# Reading a nanobody interface, variant by variant

The target is a Crossiella protein of peptidase inhibitor family I36, possibly a single domain of it.

Target: MTALIGSTLAGSALTGTAAAAPNSPCPHSGALCLWDQENYQGNPFNVRALDPAVGTCVDLFDHRWGEGRAKSGFNNGARTASLFTSRSCTGRPYPIDSGSGHPSIPIKSNSVYVY

Starting nanobody, numbered sequentially along the chain: DVQLVESGGGLVNPGGSLRLSCAASGRTVSTLDTGWFRQAPGKEREFVVAIDWRGAIIDAVSLEGRFTISRDNAKNTVYLQINSLRPEDTAVYYCASREPGEYRPNWEASNLEYWGQGTLVTVSS

This is the structural model for those sequences.
Amino acid sequence: MTALIGSTLAGSALTGTAAAAPNSPCPHSGALCLWDQENYQGNPFNVRALDPAVGTCVDLFDHRWGEGRAKSGFNNGARTASLFTSRSCTGRPYPIDSGSGHPSIPIKSNSVYVY
Amino acid sequence: DVQLVESGGGLVNPGGSLRLSCAASGRTVSTLDTGWFRQAPGKEREFVVAIDWRGAIIDAVSLEGRFTISRDNAKNTVYLQINSLRPEDTAVYYCASREPGEYRPNWEASNLEYWGQGTLVTVSS
């Protein structure tokens, strides 16, 4: 009689959005959470794309989060987010995979591509 | 001159849903950064969620999947869908916007240039 729950199979909930870990420091489903101190401490900046199928480049400098202000991050989204030292999401990516936390981000980021 | 008009507030039961609208005139919403703020009785106005002109969504409070911002450029309107309403969501909800630009201040009420008059959401207890 778990057919209703078997609708959880509705694995729909499972397949598309397995991003949010129950004990993650990032409570924002679908978002990349950034903090201005290491170990998920300090002021947060939580960002995701309006259209997660396409994603968007976030100019961190424009939001006062450039110049390497992001010191830690946790990706609660379904797809890899990438930080860049440029403001245009160009150059060598620093990836933060889905469900992954980076307690120390060593690059001087000025943009991030999020989904 | 940018004008913002909120609508969609009202009295709802706990667990209910509302969609708030912020209709803009004077500028295309896709050329502004737009956010939702709320002010509960006796409290300071707090940042809820915003969308910048490039389509980045910035979340300031835990949404638990309950708050969804969207933008319809054809109707020049920004929406806030609020699901699973709780009594603590009772507040006047404001739409506010600002010109995008280099090194803009953080999302605090004092840093927004254009404001609507607000729409009241009351969640019965």
């Amino acid at each position: 009689m778990t057919a209703l729950i078997g609708s959880t199979l509705a694995g729909s909930a499972l397949t598309g959005t397995a991003a949010a870990a129950p004990n993650s420091p990032c409570p924002h489903s679908g978002a990349l959470c950034l903090w201005d101190q290491e170990n998920y401490q300090g002021n947060p900046f939580n960002v995701r794309a309006l259209d997660p199928a396409v994603g968007t480049c976030v100019d961190l400098f424009d939001h006062r989060w450039g110049e390497g202000r992001a010191k830690s991050g946790f990706n609660n989204g379904a797809r890899t987010a990438s930080l860049f030292t440029s403001r245009s999401c160009t150059g060598r990516p620093y990836p933060i995979d889905s469900g992954s936390g980076h307690p120390s981000i060593p690059i001087k980021s000025n943009s991030v591509y999020v989904y | 001159d940018v004008q913002l008009v909120e609508s969609g507030g009202g009295l709802v039961n706990p667990g209910g849903s509302l969609r708030l609208s912020c209709a803009a005139s004077g500028r295309t919403v896709s050329t502004l950064d737009t956010g939702w703020f709320r002010q509960a009785p006796g409290k300071e106005r707090e940042f809820v969620v915003a969308i910048d002109w490039r389509g980045a969504i910035i979340d300031a409070v835990s949404l638990e999947g309950r708050f969804t911002i969207s933008r319809d450029n054809a109707k020049n309107t920004v929406y806030l869908q609020i699901n699973s309403l709780r009594p603590e969501d009772t507040a006047v909800y404001y739409c506010a916007s600002r010109e995008p630009g280099e090194y803009r201040p953080n999302w605090e009420a004092s840093n927004l240039e254009y404001w609507g008059q607000g729409t009241l959401v009351t969640v019965s207890s």

All structures and binding effects here are computed rather than measured, and they may be mistaken.

## 1. I58N and D59Q

In the binder's CDR2, Ile58 rests against target Phe45, while Asp59 touches His28, hydrogen-bonds to Asn46 and forms a salt bridge with Arg48. What happens when both become neutral amides, in I58N and D59Q?

The modelled interaction gets much weaker, and no reliable pose emerges. Giving up a hydrophobic contact and a charge pair together probably costs too much. The starting design remains the current lead.

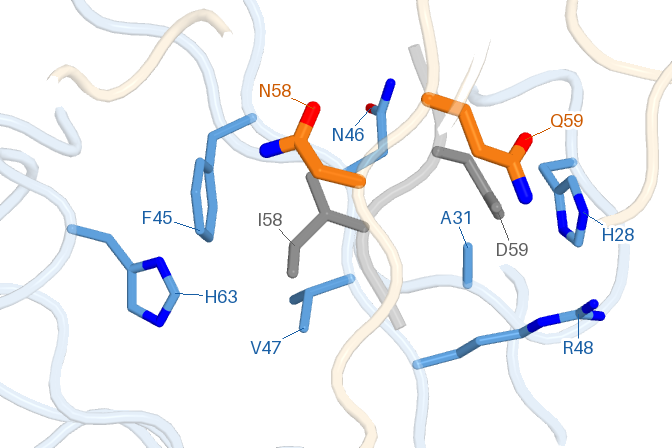
D59Q and I58N near target Phe45, Asn46 and Arg48, with old side chains gray, new ones orange and target residues blue. Dashes in these pictures mark polar contacts in a single prediction; only those that persist from model to model count as bonds in the text.

## 2. I57T, P105M and N106L

Binder Ile57 pairs its backbone with target Arg48 and lies against Arg48, Ala49 and Leu50. In CDR3, Pro105 grazes target Arg64 and Asn106 has no regular partner. How do I57T, P105M and N106L fare?

They are predicted to impair binding greatly. The pose shifts, Thr57 and Leu106 make no lasting contact, and Met105 only brushes target His63. Hydrogen bonds to target Asn46 and His28 also go. Threonine may be too small and polar to replace Ile57, though the other substitutions could contribute.

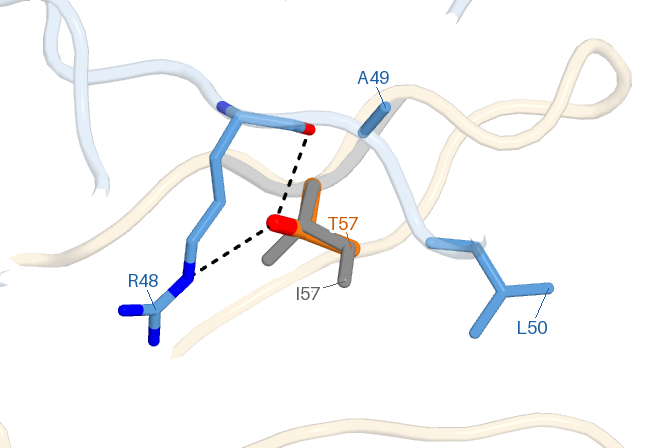
I57T beside target Arg48, Ala49 and Leu50.

## 3. G55S, I57E and P105R

Binder Gly55 shares a backbone hydrogen bond with target Leu50. What if G55S is combined with two new charges, I57E beside target Arg48 and Leu50, and P105R near target Arg64?

The combination is predicted to be very harmful, with no dependable pose. Glutamate might seem a match for Arg48, but it replaces nonpolar packing, and Arg105 may repel Arg64. The serine's own effect cannot be separated out.

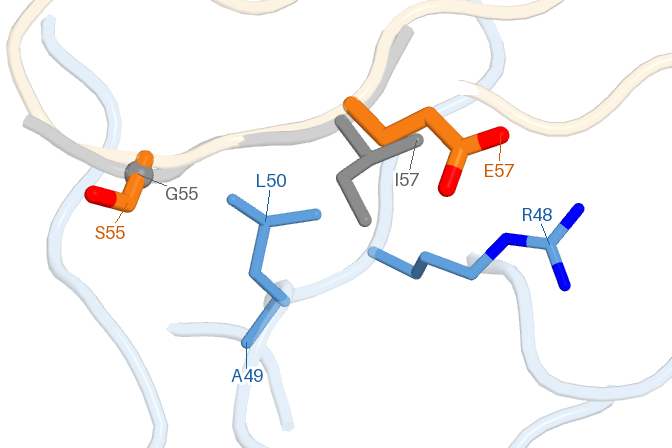
I57E and G55S with target Arg48, Ala49 and Leu50.

## 4. D52F and I57L

Binder Asp52 hydrogen-bonds to target His63 and sits against it. How does the interface respond to D52F together with I57L, which reshapes the side chain lying on target residues 48 to 50?

Predicted binding falls sharply, and the binder finds no convincing placement. Phenylalanine cannot make aspartate's hydrogen bond and needs more room. It is the likelier cause, although leucine's different branching may matter too.

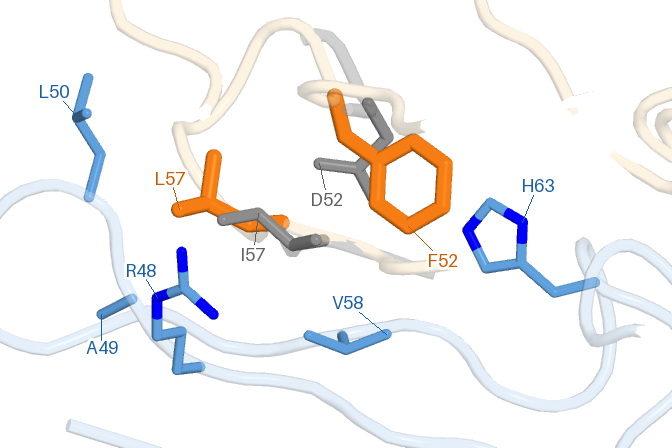
I57L and D52F near target Arg48, Leu50 and His63.

## 5. A56I and E102K

Binder Ala56 contacts target Val58, and Glu102 makes a salt bridge to Arg87 and a backbone hydrogen bond to Asp62. What comes of enlarging one and reversing the other's charge, with A56I and E102K?

The modelled interaction becomes far weaker. Ile56 reaches target Thr56 as well as Val58, but Lys102 loses its partners and binder Asp52 lets go of His63. Repulsion from Arg87 and crowding by the isoleucine are both plausible.

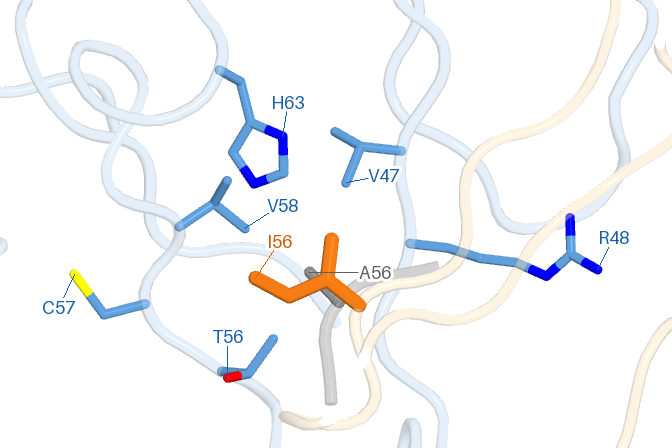
A56I among target Thr56, Cys57 and Val58.

## 6. I57D, D59E and G101A

Binder Ile57 and Asp59 both engage target Arg48, and Gly101 lightly touches Asp62. What do I57D, D59E and G101A do?

They are predicted to impair binding severely, leaving no trustworthy pose. Asp57 puts a charge where nonpolar packing was, and Glu59 keeps its charge but changes its reach. Every variant altering Ile57 has done badly, though always alongside other changes.

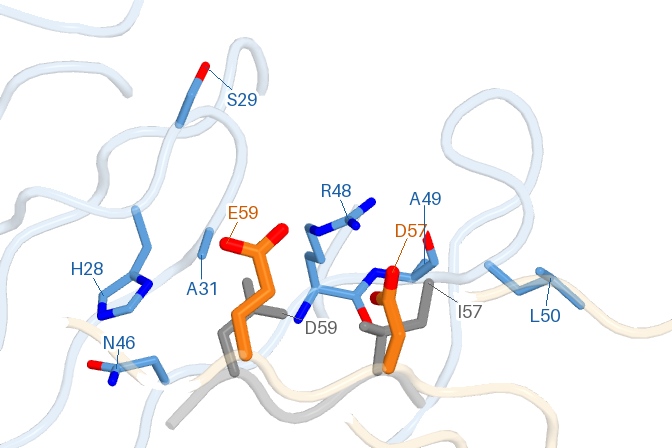
I57D and D59E near target Asn46, Arg48 and Leu50, with the variant laid onto the earlier design's pose.

## 7. I58N and R104S

Binder Arg104 holds target Asp62 through a backbone hydrogen bond. What is the effect of R104S alongside I58N, at the residue that meets target Phe45?

The pair is predicted to be strongly harmful and yields no clear pose. Serine could in principle keep a backbone bond, so suspicion falls on Asn58, shared with the first variant. Losing a positive charge near Asp62 may also hurt.

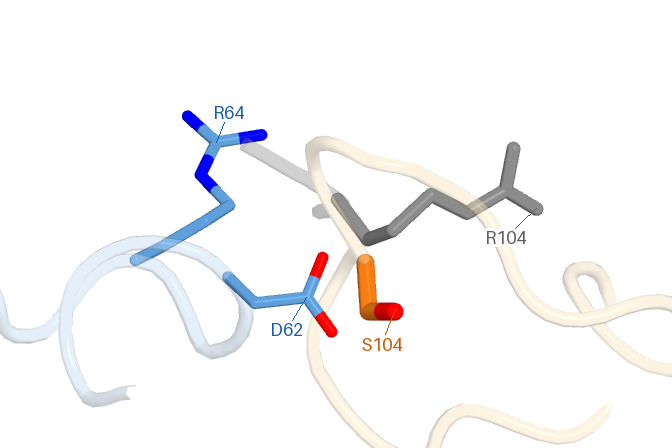
R104S beside target Asp62 and Arg64.

## 8. D33N, N106F and N111A

Binder Asp33 in CDR1, and Asn106 and Asn111 in CDR3, have no consistent contact with the target. Do D33N, N106F and N111A make a difference?

The modelled interaction gets stronger, and this variant becomes the current lead. Phe106 settles against target His63, Asn33 brushes Asp62 and His63, and Ala111 stays clear. Binder Trp107 now meets Phe45 and His63, and Gly101 bonds to Asp62, although contacts with Ala49 and His28 fade. Added aromatic packing and one less negative charge near Asp62 could each explain the gain.

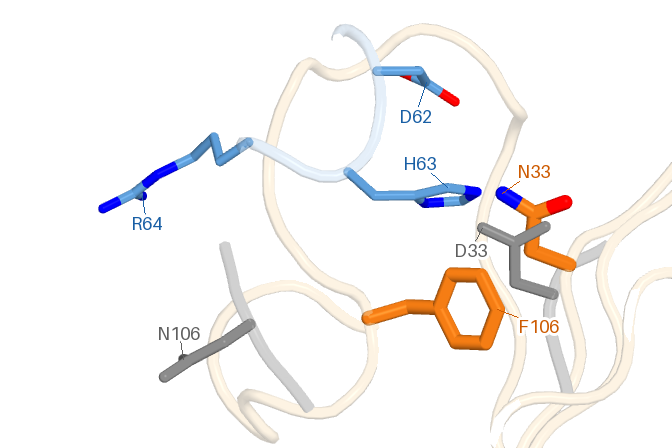
D33N and N106F near target Asp62, His63 and Arg64.

## 9. D52Q, G55N and G101H

In the current lead, Asp52 bonds to target His63, while the backbones of Gly55 and Gly101 bond to Leu50 and Asp62. Where do D52Q, G55N and G101H take the design?

Predicted binding drops steeply, and no pose can be trusted. All three residues grow, so crowding or a strained loop is a reasonable guess.

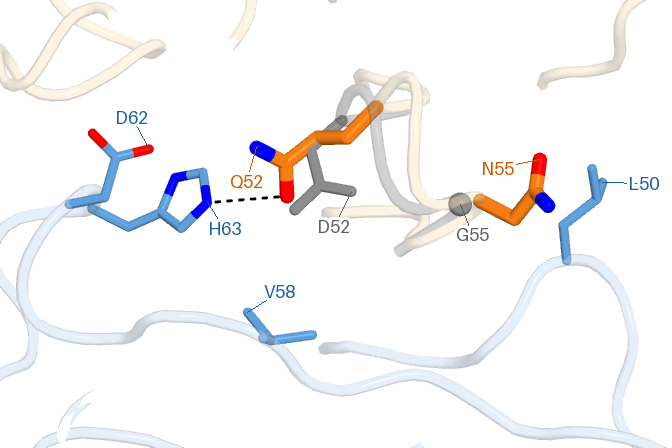
G55N and D52Q with target Leu50, Asp62 and His63.

## 10. L32I and G55S

Binder Leu32 makes no sustained target contact, and Gly55 offers Leu50 only its backbone. What follows from L32I and G55S?

The pair is predicted to improve binding and is carried forward. Ser55 keeps the backbone bond and also nestles against target Leu50, while binder Ala60 gains a backbone bond to His28. Ile32 stays off the target, so serine is the more visible explanation, though an indirect effect of Ile32 is possible. The third variant's trouble thus probably came from its charged substitutions.

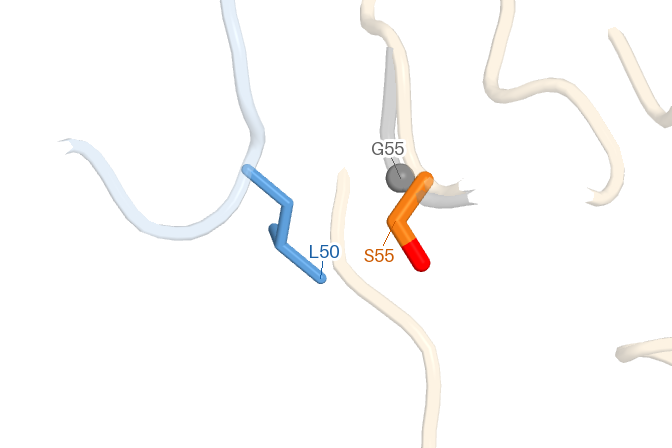
G55S beside target Leu50.

## 11. D59T and L112Y

Binder Asp59 still touches target His28, pairs with the Asn46 backbone and forms its salt bridge to Arg48, while Leu112 has no stable target contact. How do D59T and L112Y compare with the current lead?

The modelled interaction is much weaker, with no credible pose. Threonine cannot supply the salt bridge. Since the variant with glutamate here also fared badly, aspartate's length may matter along with its charge, though neither substitution was tested alone.

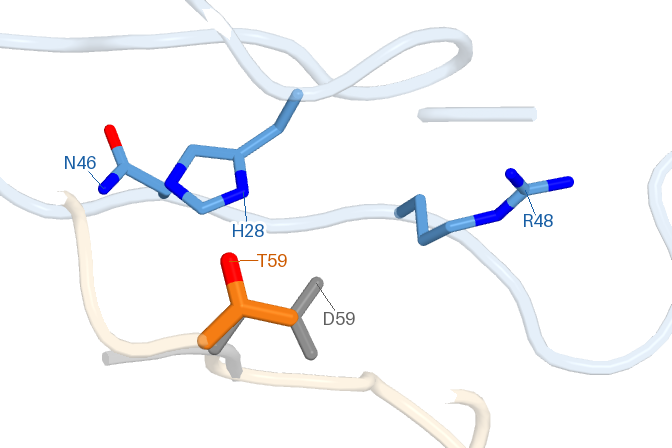
D59T near target His28, Asn46 and Arg48.

## 12. S55Y, R104N and P105T

Binder Ser55 lies against target Leu50, Arg104 bonds to the Asp62 backbone, and Pro105 now rests on Arg64. What happens with S55Y, R104N and P105T?

They are predicted to impair binding heavily. Asn104 adds hydrogen bonds to target Asp62 and His63, and Thr105 still meets Arg64, but Tyr55 keeps only its backbone bond. Binder Asn33 and Arg98 lose bonds to Asp62, Ala56 leaves Val58, and Glu102 comes close to the like-charged Asp62. The new bonds apparently cannot offset this wider disturbance.

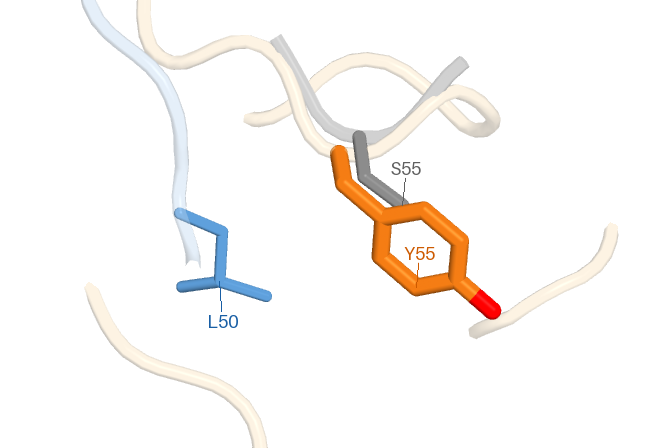
S55Y beside target Leu50.

## 13. F106W and W107S

Binder Phe106 leans on target His63, and Trp107 on Phe45 and Trp65. What if the tryptophan moves back one position, through F106W and W107S?

This is predicted to be helpful, and the variant becomes the current lead. Trp106 keeps the packing on His63 and adds a hydrogen bond, which tryptophan's ring NH can offer and phenylalanine cannot. Ser107 has no persistent contact, while binder Gly101 gains a backbone bond to target Arg87. Better contact with His63 may outweigh the lost packing, or the smaller residue may let the loop settle.

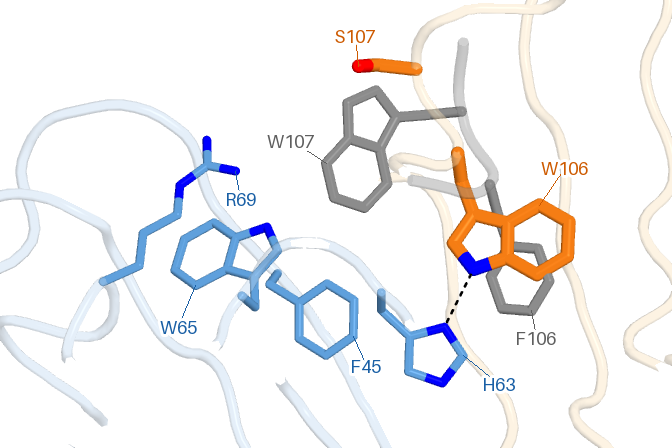
W107S and F106W with target Phe45, His63 and Trp65.

## 14. S55F and A56T

Binder Ser55 and Ala56 sit against target Leu50 and Val58, respectively. What results from the larger side chains of S55F and A56T?

Modelled binding weakens drastically, and the pose is left uncertain. Together with the earlier tyrosine at 55 and isoleucine at 56, this suggests that the stretch has little spare room.

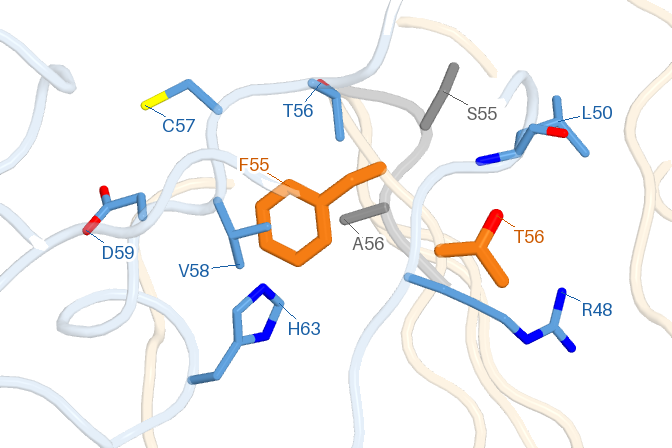
S55F and A56T near target Leu50 and Val58, with the variant laid onto the earlier design's pose.

## 15. R54G and R98E

Binder Arg54 makes a backbone hydrogen bond to target Thr56, and Arg98 grips Asp62 with a salt bridge and a hydrogen bond. How do R54G and R98E play out?

They are predicted to be highly harmful. Gly54 preserves the Thr56 bond, but Glu98 loses the target, and binder Gly101, Arg104 and Trp106 each lose a hydrogen bond. Repulsion between Glu98 and target Asp62 probably unsettles CDR3.

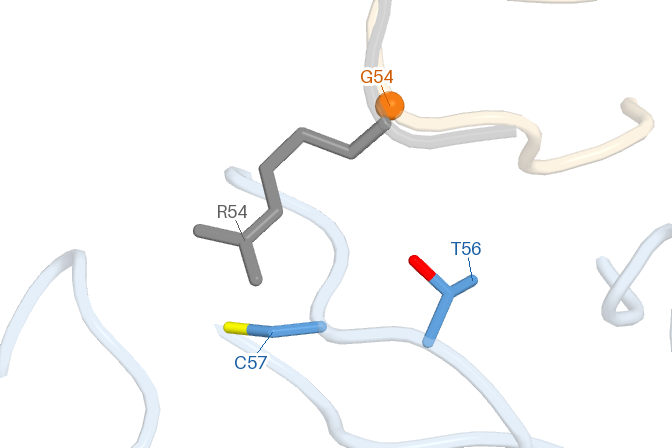
R54G beside target Thr56 and Cys57.

## 16. D52S and S55G

Binder Asp52 bonds to target His63 but also sits near the like-charged Asp62, and Ser55 rests on Leu50. What is the balance when D52S and S55G trim both?

The modelled interaction gets far weaker. Ser52 hardly reaches His63, Gly55 retains only its backbone bond, and binder Gly101 loses Arg87. Earlier leads managed with Gly55, which suggests that Asp52's hold on His63 is worth more than relief from the charge clash.

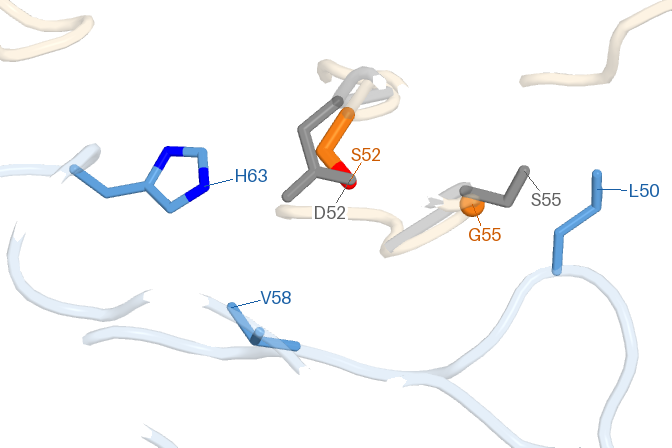
S55G and D52S near target Leu50, Val58 and His63.

## 17. A56P and P100Q

Binder Ala56 contacts target Val58, and Pro100 just skims Asp62. What do we get by adding one proline and removing another, with A56P and P100Q?

The exchange is predicted to impair binding greatly, and no firm pose appears. Proline may distort the CDR2 backbone that pairs with the target, while Gln100 may loosen CDR3.

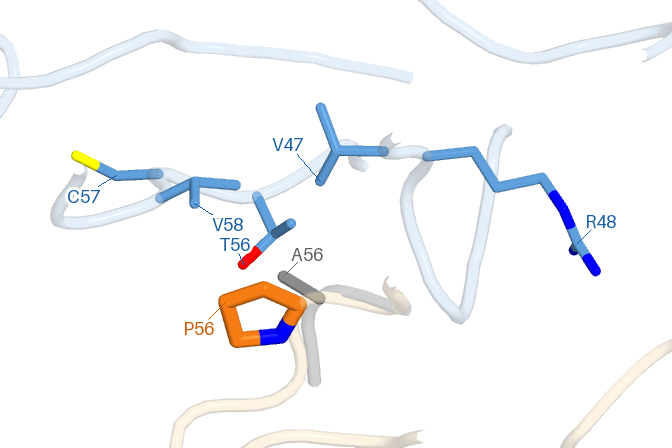
A56P near target Val47, Arg48 and Val58.

## What this target wants

The best design is variant 13, which carries L32I, D33N, G55S, N106W, W107S and N111A. It is predicted to bind far better than the start, with a confidently modelled interface.

Final nanobody: DVQLVESGGGLVNPGGSLRLSCAASGRTVSTINTGWFRQAPGKEREFVVAIDWRSAIIDAVSLEGRFTISRDNAKNTVYLQINSLRPEDTAVYYCASREPGEYRPWSEASALEYWGQGTLVTVSS

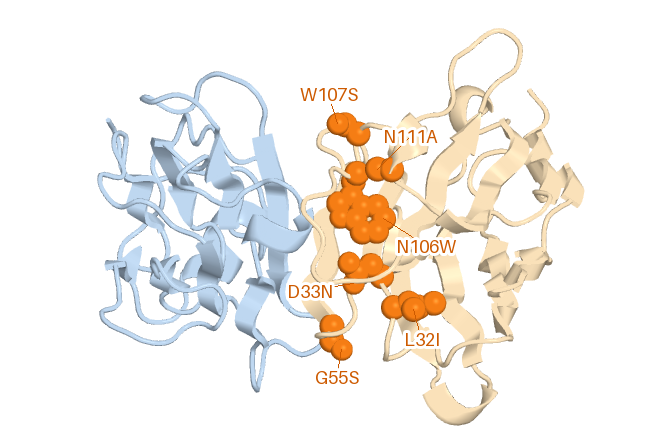
The final complex, with the target pale blue, the binder pale orange and side chains that differ from the start as orange spheres.

Because substitutions always came in groups, preferences at single positions are inferences. In the binder's CDR2, the predictions favor backbone pairing with target Asn46, Arg48 and Leu50. They support small residues at 55 and 56, here serine and alanine, hydrophobic isoleucines at 57 and 58 against Leu50 and Phe45, and Asp59 opposite Arg48.

Around target Asp62 and His63, they favor neutral Asn33 and positive Arg98 facing the aspartate, with Asp52 and an aromatic residue at 106, here tryptophan, holding the histidine. Binder residues 101, 102 and 104 add backbone bonds to Asp62, while Tyr103 covers target Phe61 and Arg64.

The predictions argue against bulk at binder position 55, branching or proline at 56, polar residues at 57 and 58, replacing Asp52 or Asp59, and reversing the charge at 98 or 102.